Mutating a nanobody against a ricin B lectin domain

The starting design is a nanobody that sits across strands and loops of a ricin B lectin domain-containing protein from Streptomyces, using framework residues as well as its three CDR loops. Every structure and outcome here is predicted, not measured. Numbering is sequential along each chain, not by an antibody scheme.

Target: MELQAADSNACLAAVDRNGFRAGLDFCTTDWETGLWQVIPVDNSSVEFRTVSGGKCLEVENSGTQAGAAVQVWDCTGGKQMRWQMDLVDPVRNLYQLRPTHTSDRCLDIVNGALELGVNAQSWYCNQTEAQLWRIKPVERRPTS

Starting design: EVQLVESGGGLVQAGGSLRLSCVASGITFDSYLMAWYRQPPGNERDWVATIIGSYTYYADSVKGRFTVSRDNAKNTLYLQMNSLEPEDTATYYCWDFVNKIWGQGTLVTVSS

Folding the sequences together gives this model.
């Protein structure tokens, strides 16, 4: 799965290292840094795991403040690593992604700048383009 | 302070070759993912080539003509560009995903 930021050419990506800040990079299926496994945890939430090493997308230190960093870390089953996917724009098929340790935070791109290199954060849910994600299935698999 | 500085751009005839360099300062050049992008005049920045560890990846438009490589001892990323075409005219940027920084760019102009 790719997590595409709205209608941009940028996708959420991380190197598979604990503490790596998730941010926008070029959308591609040629390499794995922008590819995520979507693992159901319960009826309403999922984990987003790196395909290369199975680390979980999380809000750093279970932070509840607006602007808390979003990173990858070893999966612990914590609520800050569990995400609710809410369909917000059914015409464009865009979702907001809410970490389950808070009630009003969403995965957000800092300053609304949908550009390569901009980090993700946990921010107030506001349904701007900075918080709307297309969750795209990967139709091709690497042969090696 | 971390910086990427590109060099090696210039004016070249169609069919010619250029080698671009991107020198990193203030970082260790064991960055996992580095890339070249280009921005043609009046257009958006386009992906050209990526190097991840020992693996290389290329846009279809440059496959077989361009080669990305790096020398970790010199903290330098390279782009060897052969069989240049006028459509390759652009400002070329070095990209480091680990440090999330861009170089300032080097202009390549390919005349017919």
């Amino acid at each position: 799965m790719e997590l595409q930021a709205a209608d941009s050419n940028a996708c959420l990506a991380a190197v598979d290292r604990n503490g790596f800040r998730a941010g926008l990079d070029f959308c591609t299926t040629d390499w794995e840094t922008g590819l995520w496994q979507v693992i159901p945890v319960d009826n309403s939430s999922v984990e987003f795991r790196t395909v290369s090493g199975g680390k979980c997308l999380e809000v750093e230190n279970s932070g509840t403040q607006a602007g808390a960093a979003v990173q990858v870390w070893d999966c612990t089953g914590g609520k800050q690593m569990r995400w609710q996917m809410d369909l917000v724009d059914p015409v464009r098929n865009l979702y907001q992604l809410r970490p389950t340790h808070t009630s009003d935070r969403c995965l957000d791109i800092v300053n609304g700048a949908l550009e390569l290199g901009v980090n993700a954060q946990s921010w107030y849910c506001n349904q701007t383009e900075a918080q709307l994600w297309r969750i795209k299935p990967v139709e091709r698999r690497p042969t090696s | 302070e971390v910086q990427l500085v590109e060099s090696g751009g210039g004016l070249v005839q169609a069919g010619g070759s250029l080698r671009l360099s991107c020198v990193a300062s203030g970082i260790t050049f064991d960055s996992y993912l580095m890339a070249w992008y280009r921005q043609p005049p009046g257009n958006e920045r386009d992906w050209v080539a990526t190097i991840i560890g020992s693996y290389t990846y290329y846009a279809d438009s440059v496959k077989g003509r361009f080669t990305v490589s790096r020398d970790n001892a010199k903290n330098t990323l390279y782009l060897q560009m052969n069989s240049l075409e006028p459509e390759d005219t652009a400002t070329y940027y070095c990209w480091d995903f680990v440090n999330k920084i861009w170089g300032q760019g080097t202009l390549v102009t390919v005349s017919s």

The nanobody's L33, W47, T50, I52 and Y57 gather around target W31, while its Y37, W95 and W102 meet target L116. In CDR3, F97 covers target A13, A14, V15, F20 and D25, and K100 reaches target R21 and N119. This design is the first baseline, and each variant is built on the baseline current at the time.

The first variant is Y32T+W95L. Y32 grazes target V15 and R17, while W95 hydrogen-bonds to target D25 and rests on L116 and G117. With these mutations, the predicted interaction is severely undermined. No reliable pose emerges. Leucine lacks the indole's breadth and hydrogen-bond donor, but either mutation could be responsible.

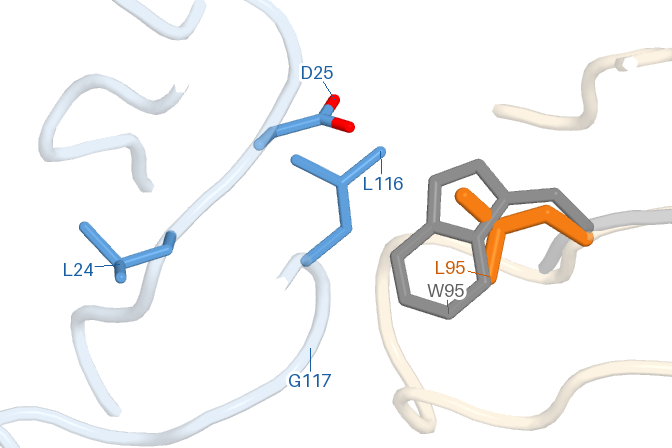
W95L, laid onto the earlier pose near target L24, D25, L116 and G117, with the old side chain gray, the new one orange and target residues blue. Here and below, any dashes link polar atoms that lie close in one sampled model; the text follows the consensus of the predictions, so the two can differ.

V98Y replaces a CDR3 valine that only brushes target V15, R17 and F20. Predicted binding deteriorates sharply versus the baseline. The nanobody has no dependable placement, and the valine's faint contacts do not explain why.

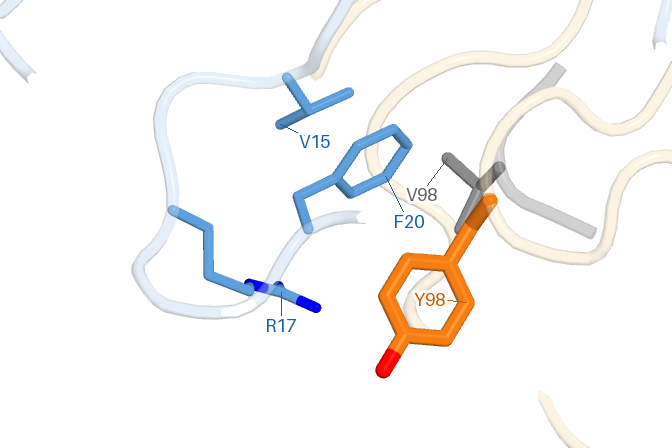
V98Y beside target V15, R17 and F20.

D30S alters a CDR1 aspartate at the fringe of target R17. Against the target, this variant is predicted to perform far worse than the baseline. Its pose is uncertain. A lost long-range attraction to the arginine is one possible cause.

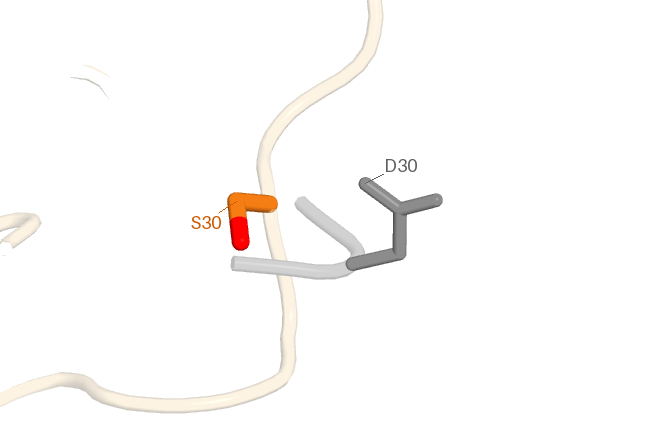
D30S, with no target residue close enough to be drawn.

In Y32I+K100R, Y32 again starts in light contact with target V15 and R17. K100 lies against target G117 and N119, hydrogen-bonding to N119 and the R21 backbone. The pair greatly undermines the modelled interaction, leaving no convincing pose. Arginine keeps the charge, but its broad, flat tip may not fit where lysine's does. The effect of Y32I cannot be separated out.

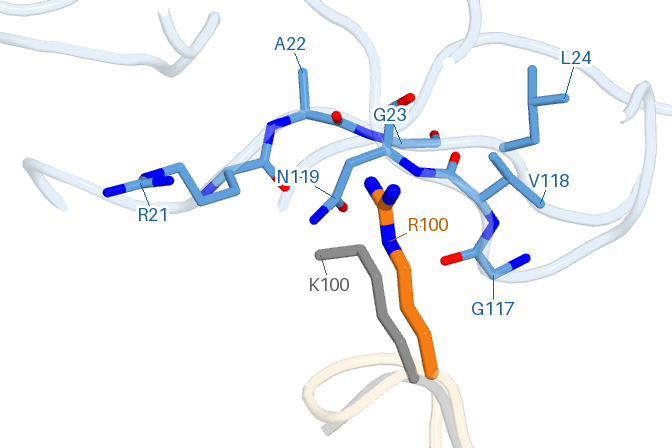
K100R, laid onto the earlier pose near target R21, G117 and N119.

L33Y+V98F changes a leucine resting on target W31 and T33, together with the valine near target V15, R17 and F20. Predicted binding improves, and this variant becomes the baseline. Y33 keeps the leucine's contacts and adds hydrogen bonds to target D25 and W31, while F98 leans on target F20. Both could contribute, the first by satisfying polar groups and the second through aromatic packing.

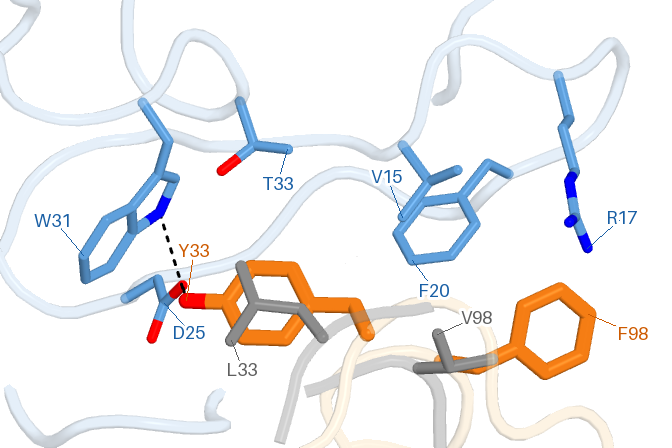
L33Y+V98F among target V15, R17, F20, D25, W31 and T33.

Y57K+K100R replaces the CDR2 tyrosine lying on target D30 and W31, and the lysine bonded to target R21 and N119. The variant is expected to perform far worse than the baseline. No trustworthy pose is found. K100R has now appeared in two unfavorable pairs, which casts suspicion on it, though losing a ring beside target W31 could also be costly.

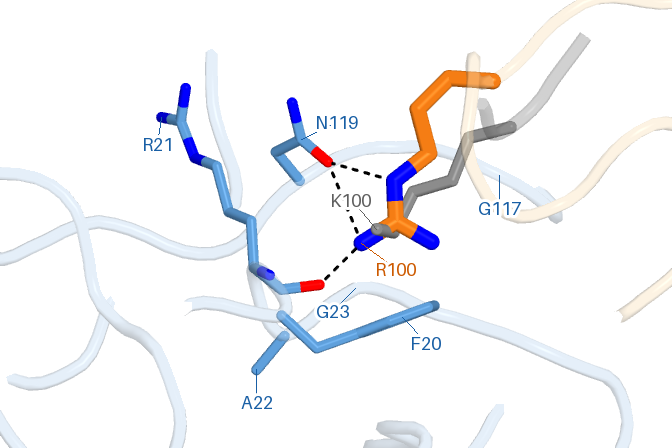
K100R near target F20, R21, G117 and N119.

Y33W exchanges the tyrosine that bonds to target D25 and W31 and touches T33. Due to this mutation, the predicted interaction is badly undermined. The complex has no settled arrangement. Tryptophan is bulkier and carries its donor elsewhere, so it probably cannot reproduce the hydroxyl's bonds.

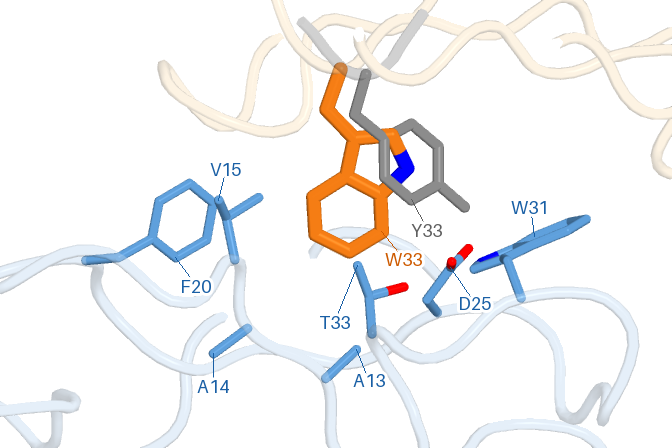
Y33W near target V15, D25, W31 and T33.

T50I changes a CDR2 threonine in contact with target W31. Computed binding deteriorates versus the baseline. I50 still touches W31, but Y33 loses its packing there and gains contact with target V15. Y57 also leaves target D30, and W95 loses its bond to target D25. The larger side chain may crowd its neighbors around W31.

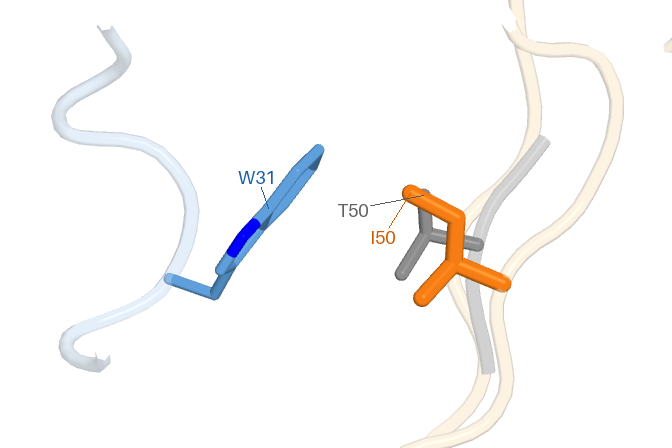
T50I against target W31.

Y32P+Y33L removes two adjacent tyrosines, the first now lying on target V15 and R17, the second bonded to target D25 and W31. In the prediction, this variant performs far worse than the baseline and has no credible pose. Leucine cannot make the hydrogen bonds, and proline may distort CDR1.

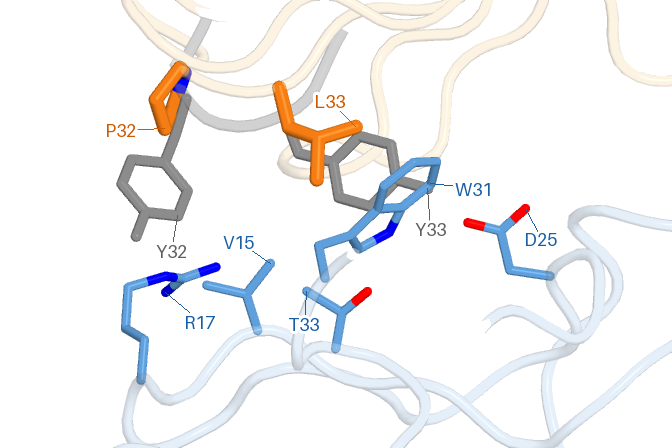
Y32P+Y33L near target V15, R17, D25, W31 and T33.

Y32E puts an acid in place of the ring on target V15 and R17. Due to this mutation, the modelled interaction is reinforced, and the variant becomes the baseline. E32 makes no persistent target contact, while F98 now packs against target V15. The contacts do not clearly explain the gain, although a negative charge near target R17 may help.

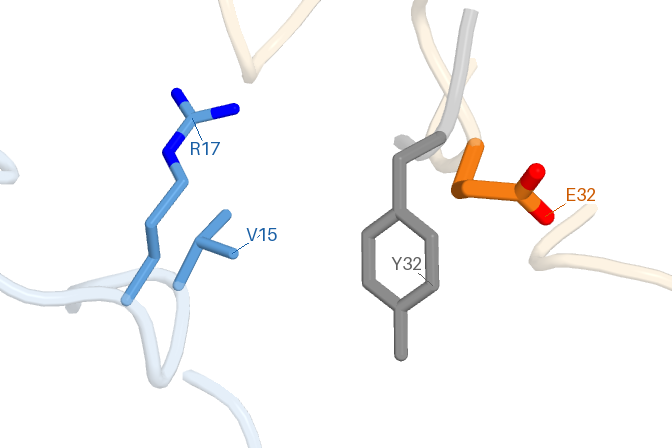
Y32E beside target V15 and R17.

Y57I+F97L swaps two aromatics for aliphatic residues. Y57 covers target D30 and W31, and F97 spans target A13, A14, V15, F20 and D25. Predicted binding falls far below the baseline, with no reliable pose. Smaller, branched side chains may fill these surfaces poorly, but neither mutation is tested alone.

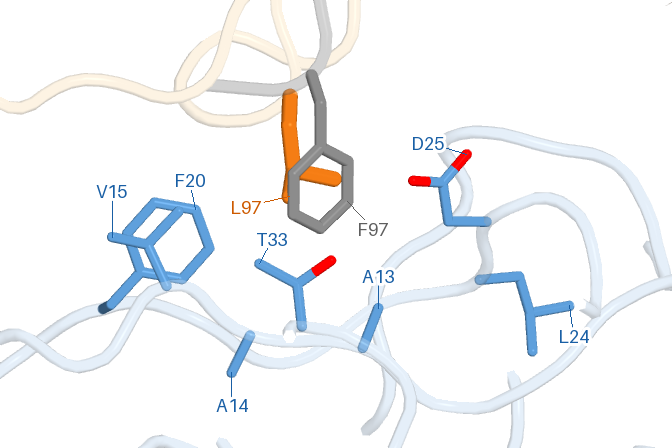
F97L near target A13, A14, V15, F20 and D25.

Y33L+F97Y takes away the tyrosine bonded to target D25 and W31 and adds a hydroxyl to the ring that spans target A13, V15 and F20. Against the target, the pair is predicted to perform much worse than the baseline. Its placement is unresolved. Both the lost bonds and a polar group on a largely nonpolar patch are plausible costs.

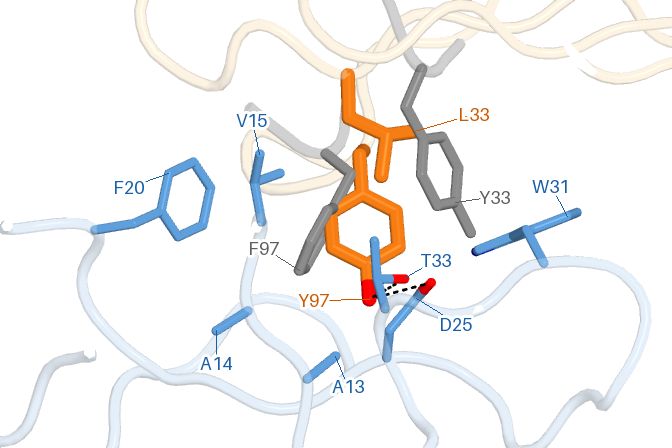
Y33L+F97Y near target A13, V15, F20, D25, W31 and T33.

Y33M+F98Q replaces the same tyrosine at target D25 and W31, along with the phenylalanine on target V15. Together they strongly undermine the computed interaction, and no clear pose remains. Methionine has no hydroxyl to offer, which may be explanation enough. The role of glutamine is unknown.

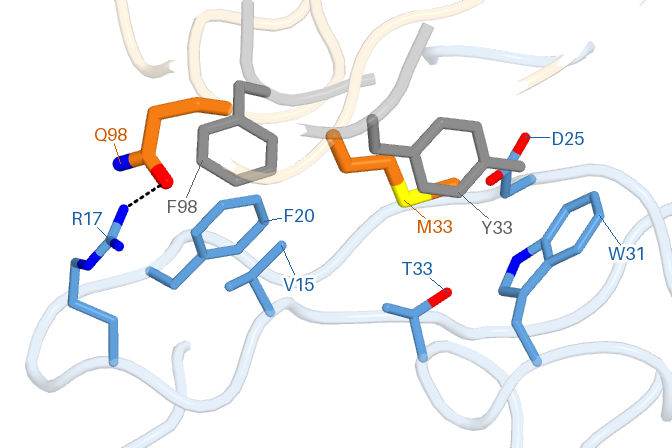
Y33M+F98Q near target V15, R17, F20, D25, W31 and T33.

T50S+F98D trims the threonine on target W31 and substitutes an acid for the ring on target V15. Predicted binding improves, making this the baseline. S50 scarcely reaches W31, while D98 forms a salt bridge with target R17 and contacts F20. E32 now pairs with R17 too, and both E32 and Y33 touch target V15. Meanwhile, Y57 leaves target D30, W95 loses its bond to target D25, and F97 shifts from target A14 toward G23 and L24. Two acids around one arginine plausibly outweigh these losses, although the serine may share the credit.

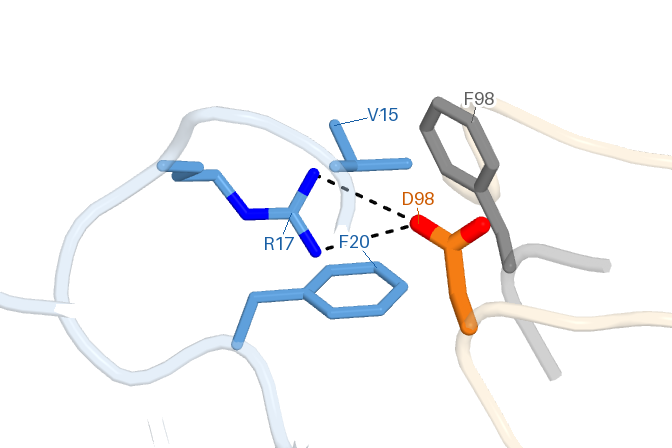
F98D beside target V15, R17 and F20.

F97Y alone modifies the ring now resting on target A13, F20, G23 and L24. This variant is expected to perform far worse than the baseline. It yields no dependable pose, suggesting that the site has neither room nor a partner for the hydroxyl.

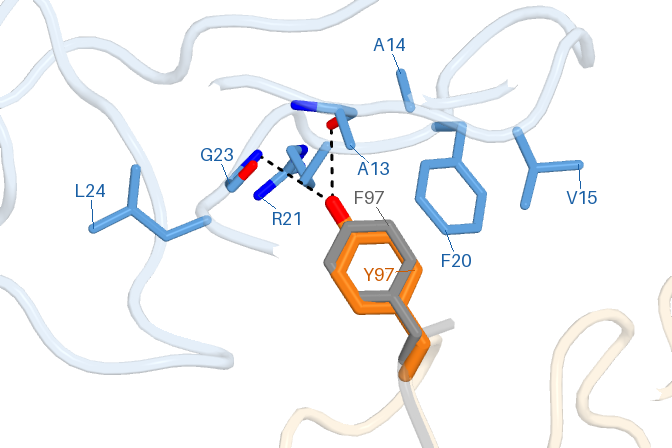
F97Y among target A13, F20, G23 and L24.

Y33L alone restores the starting leucine in place of a tyrosine that touches target V15, D25, W31 and T33 and bonds to D25 and W31. Due to this reversion, the predicted interaction is severely undermined. The pose becomes uncertain. Leucine is compatible with the starting pose, but the present interface seems to depend on the tyrosine.

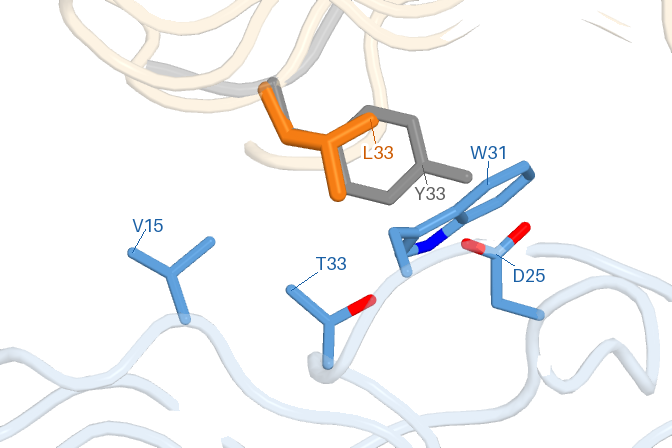
Y33L near target V15, D25, W31 and T33.

Y33H offers a smaller polar ring in place of the tyrosine bonded to target D25 and W31. Modelled binding deteriorates sharply versus the baseline. H33 keeps only the packing on W31, probably being too short for the bonds. The salt bridge from E32 to target R17 also disappears, as does packing of W95 on target D25 and F97 on target G23. Renewed contacts of S50 with target W31 and Y57 with target D30, and a restored W95 bond to target D25, do not compensate.

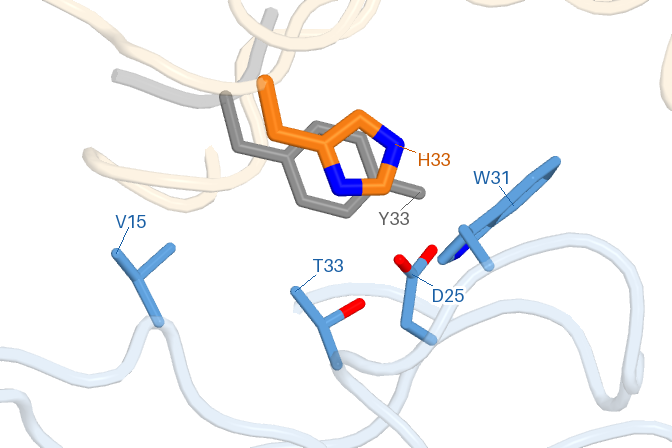
Y33H near target V15, D25, W31 and T33.

The best design overall carries Y32E+L33Y+T50S+V98D relative to the start. It is predicted to bind far better, and its interface is modelled with confidence.

Final design: EVQLVESGGGLVQAGGSLRLSCVASGITFDSEYMAWYRQPPGNERDWVASIIGSYTYYADSVKGRFTVSRDNAKNTLYLQMNSLEPEDTATYYCWDFDNKIWGQGTLVTVSS

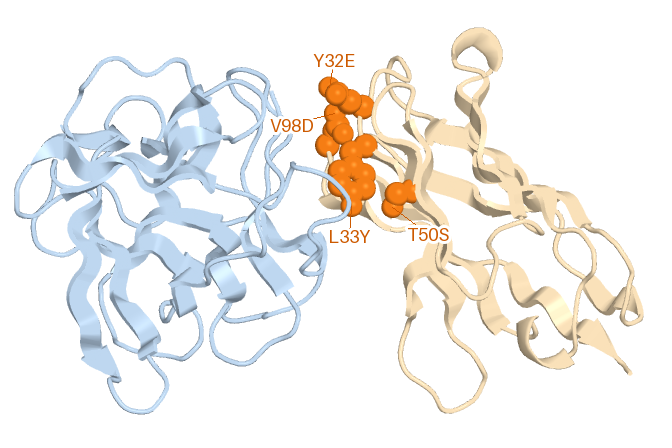
The final complex, with the target pale blue, the nanobody pale orange and side chains that differ from the start as orange spheres.

Against this target, the predictions favor tyrosine at nanobody position 33, where it both packs and hydrogen-bonds at target D25 and W31. Tryptophan, leucine and histidine each fare far worse there. They also favor phenylalanine over tyrosine at 97, on the patch around target A13 and F20, and acids at 32 and 98 facing target R17. The acid at nanobody position 30 is best kept, and position 50 appears to need a small side chain rather than isoleucine.

The remaining interface rests on the nanobody's W47, I52 and Y57 around target W31, its Y37, W95 and W102 at target L116, and its K100 at the target R21 backbone. Positions 57, 95 and 100 are changed only in pairs, and the others not at all, so the evidence here is weaker. The predictions lean toward keeping these residues, and away from shrinking the aromatics or replacing the lysine with arginine.